The binder, a helical minibinder, covers a largely helical surface of a putative transcriptional regulator, where hydrophobic side chains lie among polar ones and adjoining loops.

Target sequence: MGSYFVYDQIKKEELIRSLTDQLTVLRTKAEVSQEQLALVIGISRQTYSTIETKKKQMSWQIYMALILYFNSNEKTKKLLHTIVEVPDGIKD

Starting binder: SSSLIALIALAISLLREARKKAKTSSPSELRSFAARAADRFVNALKRAKDDDDGDDEEDEADLAKAFFRVLSSITGIDLDDRQERFLSYFLSS

All structures and effects on binding here are computed from a model of the interface, not measured. Each mutant is compared with the template, the best design so far. The binder's first and third helices form the interface, meeting around target Met64 and Leu68.

## Mutant 1: Arg69→Lys

Binder Arg69, in helix 3, lies against target Val40, Ile41 and Gly42. Introducing Arg69→Lys leaves predicted affinity essentially unchanged. Lysine only grazes those residues and target Gln61, so one long cation seems to serve about as well as another. The template stays.

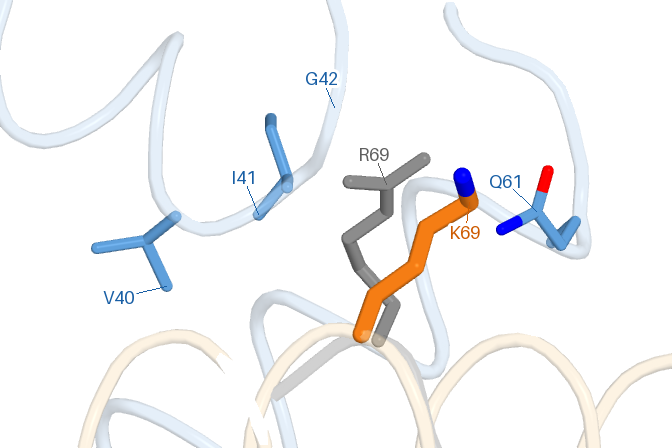
Arg69→Lys beside target Val40, Ile41, Gly42 and Gln61, with the old side chain gray, the new one orange and target residues blue. Throughout, dashed lines are the polar contacts of just the one model drawn; some don't hold up in repeat predictions, and the text doesn't count them.

## Mutant 2: Val70→Leu

Binder Val70, in helix 3, touches target Ala65 and Tyr69. Introducing Val70→Leu keeps modelled affinity about level. Leucine reaches target Val40, Leu68 and Tyr69 but leaves Ala65, apparently trading one hydrophobic fit for an equivalent one. Valine is retained.

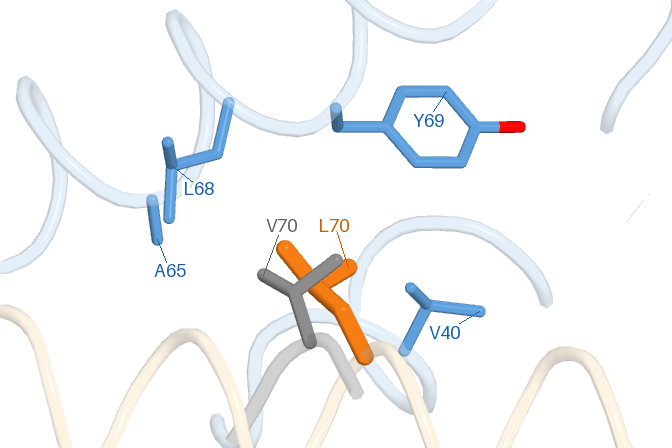
Val70→Leu with target Val40, Ala65, Leu68 and Tyr69.

## Mutant 3: Glu58→Ser/Asp59→Glu/Asp62→Ile/Ala66→Lys

In binder helix 3, Glu58 has no steady partner, Asp59 forms a salt bridge with target Lys12, Asp62 touches target Gln61, and Ala66 sits against target Met64 and Ala65. Applied together, these mutations are predicted to be highly detrimental to binding. The mutant cannot be placed reliably and is dropped. Lysine may be too large for position 66, but no single mutation can be blamed.

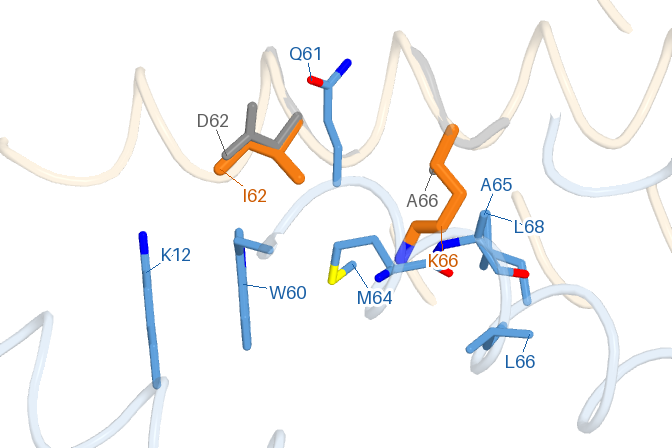
Ala66→Lys and Asp62→Ile laid onto the template's pose, near target Gln61, Met64 and Ala65.

## Mutant 4: Ala66→Val

Binder Ala66, whose methyl group meets target Met64 and Ala65, now changes alone. With Ala66→Val introduced, predicted affinity falls. No dependable binding arrangement emerges. The helices probably approach too closely here for a branched side chain, and alanine stays.

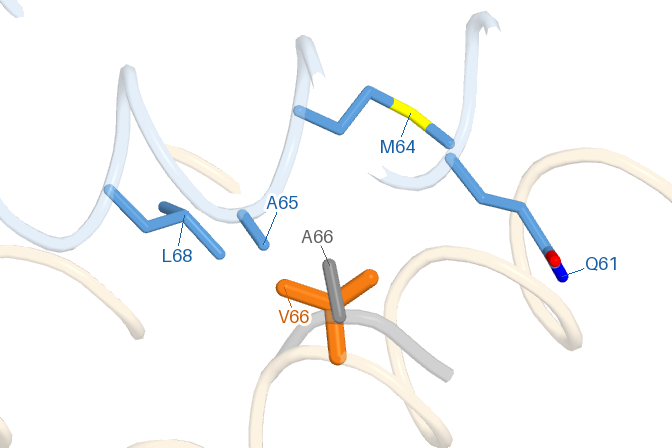
Ala66→Val with target Gln61, Met64, Ala65 and Leu68.

## Mutant 5: Arg16→Glu

Binder Arg16, in helix 1, hydrogen-bonds to target Asn71, including its backbone, and touches target Ser72 and the like-charged Lys77. Introducing Arg16→Glu greatly increases predicted affinity. Glutamate keeps a hydrogen bond to Asn71 and forms a salt bridge with Lys77, so turning repulsion into attraction is the likely cause. Binder Ile12 also shifts from target Asn71 to Val86 and Pro87. This mutant becomes the template.

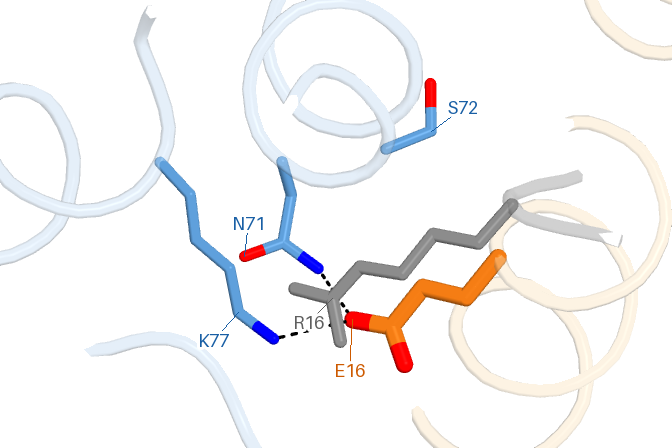
Arg16→Glu with target Asn71, Ser72 and Lys77.

## Mutant 6: Ile12→Met

Binder Ile12, in helix 1, rests on target loop residues Val86 and Pro87. Introducing Ile12→Met keeps computed affinity about the same. The longer, flexible methionine holds both contacts and extends to target Leu68 and Asn71, yet the extra reach brings no clear benefit. The template keeps isoleucine.

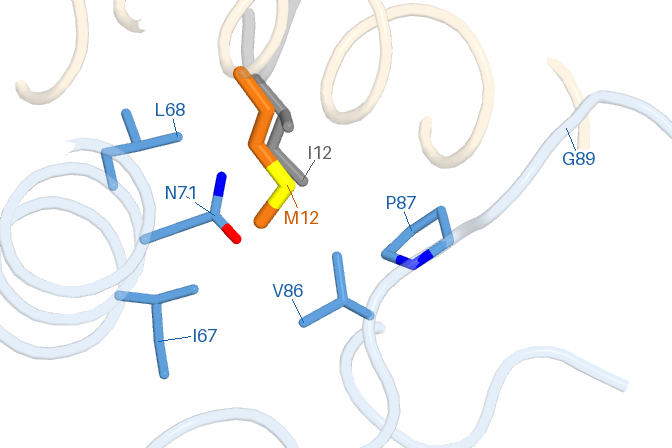
Ile12→Met among target Leu68, Asn71, Val86 and Pro87.

## Mutant 7: Leu15→Ile/Glu16→Gln/Arg19→Glu/Ser73→Ala

In helix 1, binder Leu15 touches target Leu68, Glu16 pairs with target Asn71 and Lys77, and Arg19 hydrogen-bonds to target Ser72 and touches Asn73. Binder Ser73, in helix 3, meets target Val40. Applied to this binder, the combination is predicted to be very harmful to binding. Its position on the target becomes uncertain, and it is discarded. Losing the charge at 16 and reversing it at 19 are plausible causes, though neither is isolated.

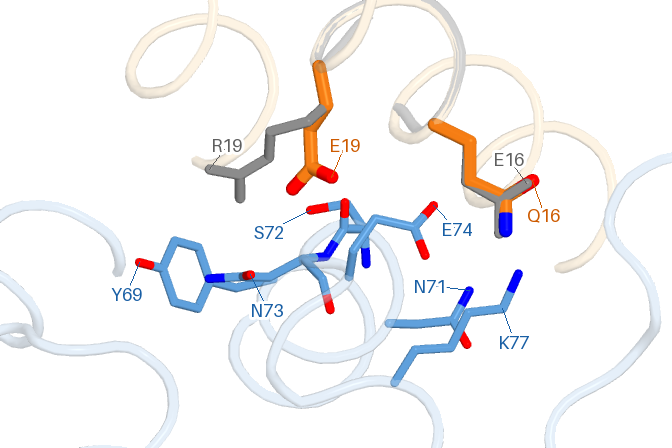
Arg19→Glu and Glu16→Gln laid onto the template's pose, near target Asn71, Ser72, Asn73 and Lys77.

## Mutant 8: Glu16→Tyr

Binder Glu16 hydrogen-bonds to target Asn71 and pairs with Lys77. With Glu16→Tyr introduced, expected affinity falls sharply. Tyrosine lies against target Ser72 and Glu74 and makes neither polar interaction, while binder Ile12 leaves target Val86 and Pro87. An uncharged ring seems a poor substitute for the carboxylate, and Glu16 stays.

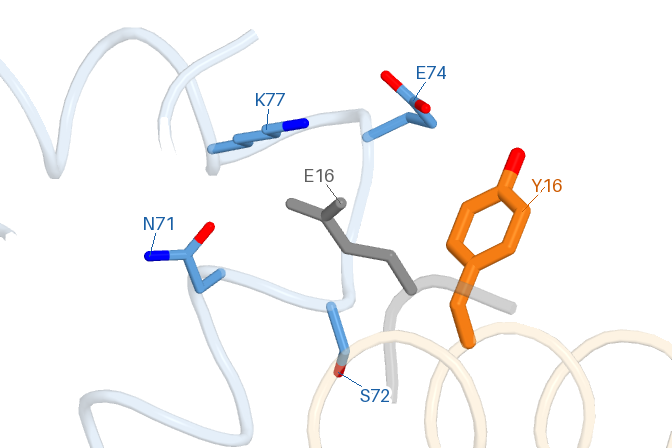
Glu16→Tyr with target Asn71, Ser72, Glu74 and Lys77.

## Mutant 9: Arg19→Gln

Binder Arg19 hydrogen-bonds to target Ser72, including its backbone, and leans on Asn73. Introducing Arg19→Gln decreases predicted affinity. Glutamine merely brushes both residues, probably because it lacks the reach and the hydrogen-bond donors of arginine's guanidinium group. Arginine is kept.

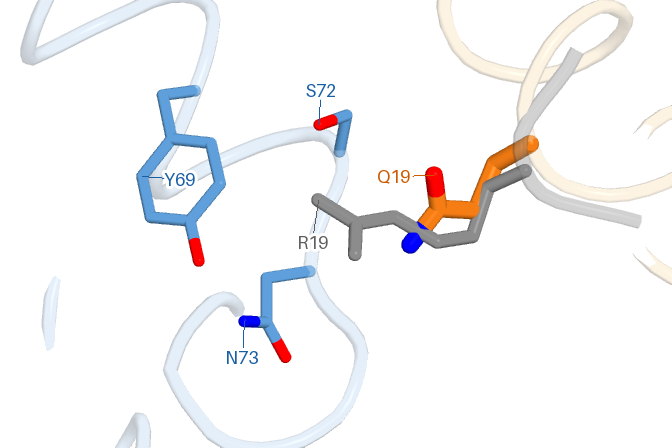
Arg19→Gln with target Tyr69, Ser72 and Asn73.

## Mutant 10: Glu16→Leu

Binder Glu16, the partner of target Asn71 and Lys77, is now exchanged for an aliphatic residue. Introducing Glu16→Leu lowers modelled affinity severely. The mutant finds no well-defined placement and is set aside. Together with arginine and tyrosine, leucine suggests that this site rewards negative charge rather than bulk or hydrophobicity.

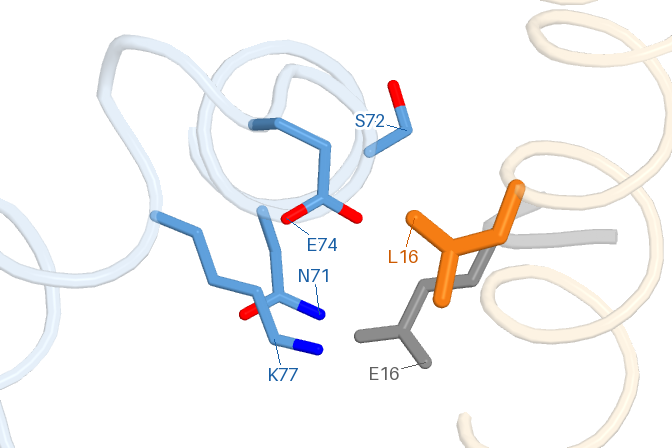
Glu16→Leu with target Asn71, Ser72, Glu74 and Lys77.

## Mutant 11: Arg69→Gln

In the current template, binder Arg69 touches target Ile41 and Gly42. Applied to this binder, Arg69→Gln is predicted to be beneficial for binding. Glutamine hydrogen-bonds to the backbone of target Leu39 and Val40 while nestling against Val40, Ile41 and Gly42. Binder Ser73 also regains a hydrogen bond to the Val40 backbone. The shorter amide probably suits the exposed carbonyls at this helix end better than arginine or lysine does. Gln69 is carried forward.

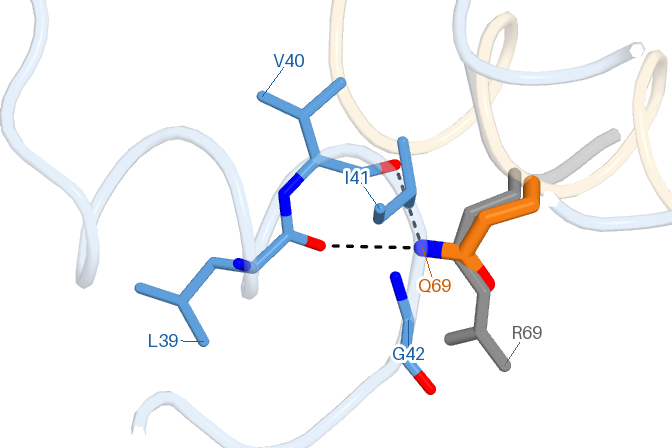
Arg69→Gln with target Leu39, Val40, Ile41 and Gly42.

## Mutant 12: Ser2→Tyr

Binder Ser2, in the N-terminal loop, has no steady target contact. With Ser2→Tyr introduced, computed affinity falls. Tyrosine finds no partner either, while binder Ile12 loses target Pro87 and Gly89, and binder Ser13 loses a hydrogen bond to the backbone of target Ile90. Any effect seems indirect, since contacts at position 2 do not explain it. Serine stays.

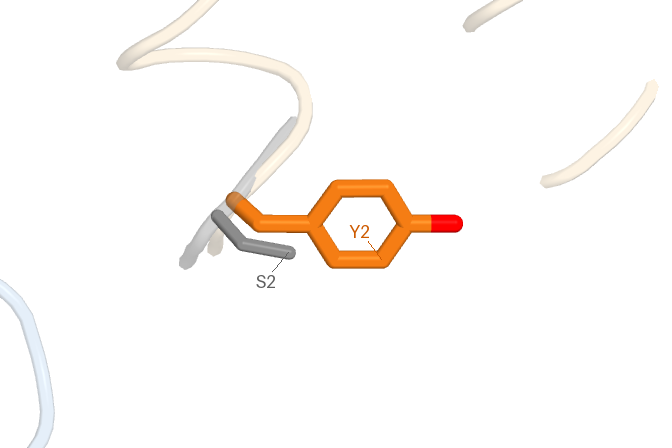
Ser2→Tyr, with no target residue close enough to be drawn.

## Mutant 13: Arg19→Glu/Ala66→His/Gln69→Lys/Ser73→Gly

Binder Arg19 touches target Asn73, and Ala66 meets target Met64 and Ala65. Binder Gln69 hydrogen-bonds to the backbone of target Leu39 and Val40, and Ser73 to that of Val40. Introducing these mutations greatly decreases predicted affinity. No trustworthy arrangement remains, and the template stands. Crowding by histidine would fit the valine result at 66, but lost hydrogen bonds, reversed charge or a helix loosened by glycine could all contribute.

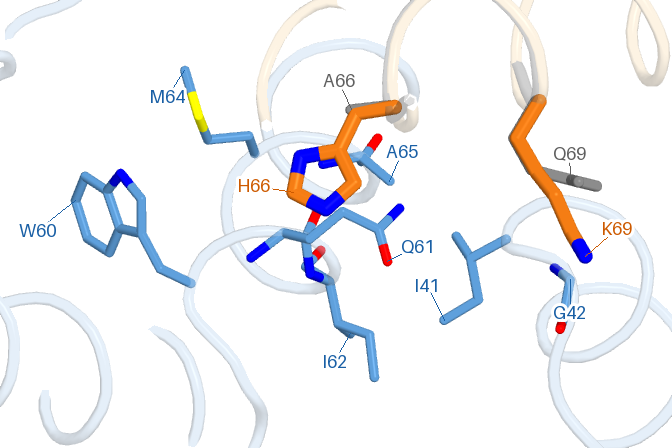
Ala66→His and Gln69→Lys laid onto the template's pose, near target Ile41, Gly42, Gln61, Met64 and Ala65.

## Mutant 14: Leu63→Arg

Binder Leu63, in helix 3, lies against target Met64. Introducing Leu63→Arg lowers expected affinity steeply. The binder no longer settles into a clear position, probably because a charged group is costly to bury against this hydrophobic patch. Leucine is retained.

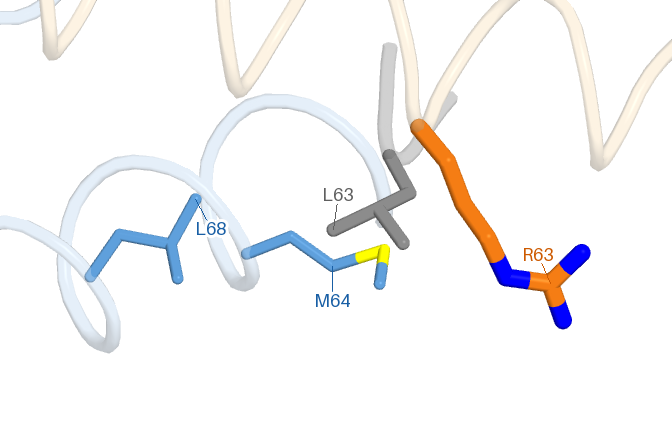
Leu63→Arg with target Met64 and Leu68.

## Mutant 15: Ile12→Met

This mutation is tried again with Gln69 in the template, where binder Ile12 touches target Pro87 and Gly89. Applied to this binder, Ile12→Met is predicted to be beneficial for binding. Methionine meets target Asn71 and Val86 instead, although binder Ser13 loses its hydrogen bond to target Ile90. The contacts do not explain why the same exchange was neutral before, and its value may depend on how helix 1 is seated. Met12 joins the template.

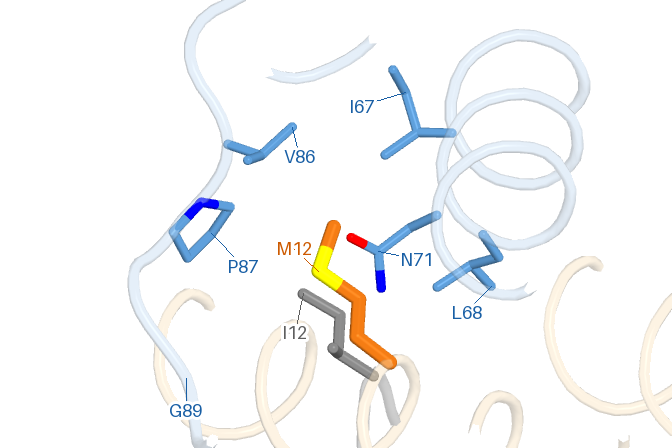
Ile12→Met with target Asn71, Val86, Pro87 and Gly89.

## Mutant 16: Ile5→Gly/Leu15→Thr/Phe41→Leu/Ser73→Ala

In helix 1, binder Ile5 touches target Pro87 and Leu15 touches target Leu68. Binder Phe41, in helix 2, has no steady target contact, and Ser73 hydrogen-bonds to the backbone of target Val40. With these mutations introduced, predicted affinity rises. Gly5 skims target Tyr7 and Pro87, Thr15 skims target Leu68 and Ser72, Leu41 stays out of the interface, and Ala73 touches Val40 without the hydrogen bond. Binder Ile8 gains target Tyr7 and Met12 gains target Leu68, while Glu16 trades its hydrogen bond to target Asn71 for contact with Ser72. Smaller side chains may let helix 1 settle differently, but none can be credited alone. All are carried forward.

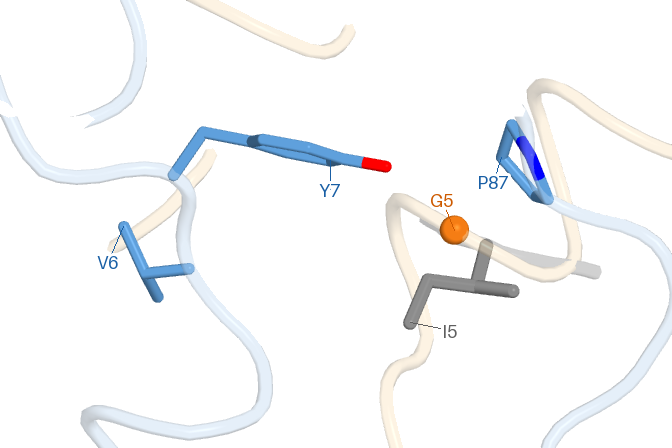
Ile5→Gly with target Val6, Tyr7 and Pro87.

## The final design

Mutant 16 is the best design overall, with a confidently modelled interface and far stronger predicted binding than the start. It carries Ile5→Gly/Ile12→Met/Leu15→Thr/Arg16→Glu/Phe41→Leu/Arg69→Gln/Ser73→Ala.

Final binder: SSSLGALIALAMSLTEEARKKAKTSSPSELRSFAARAADRLVNALKRAKDDDDGDDEEDEADLAKAFFQVLSAITGIDLDDRQERFLSYFLSS

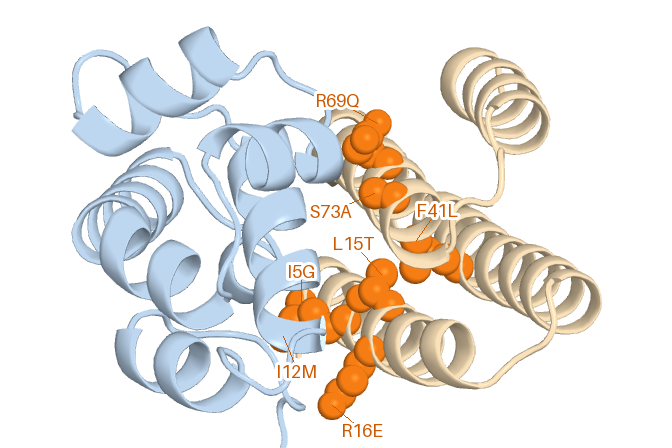
The final complex, with the target pale blue, the binder pale orange and side chains that differ from the start as orange spheres.

## What this target wants

The predictions favor a hydrophobic center over target Met64, Ala65 and Leu68. On the binder, that means leucine at 63, a small alanine at 66, and valine or leucine at 70. Binder Ile8 and Met12 extend this surface toward target Tyr7, Val86 and Pro87, though methionine's advantage depends on the background.

Around that center, the clearest preference is for glutamate at binder position 16, opposite target Lys77. Glutamine is favored at 69, facing the backbone of target Leu39 and Val40, and arginine at 19, beside target Ser72 and Asn73. Salt bridges from binder Asp59 to target Lys12 and from binder Lys23 to target Glu74 complete the modelled rim, although neither is tested alone. Smaller residues at binder positions 5, 15, 41 and 73 are favored only as a set.

The predictions argue against a positive or uncharged bulky side chain at binder position 16, arginine at 63, extra bulk at 66, a shorter neutral residue at 19, and tyrosine at 2.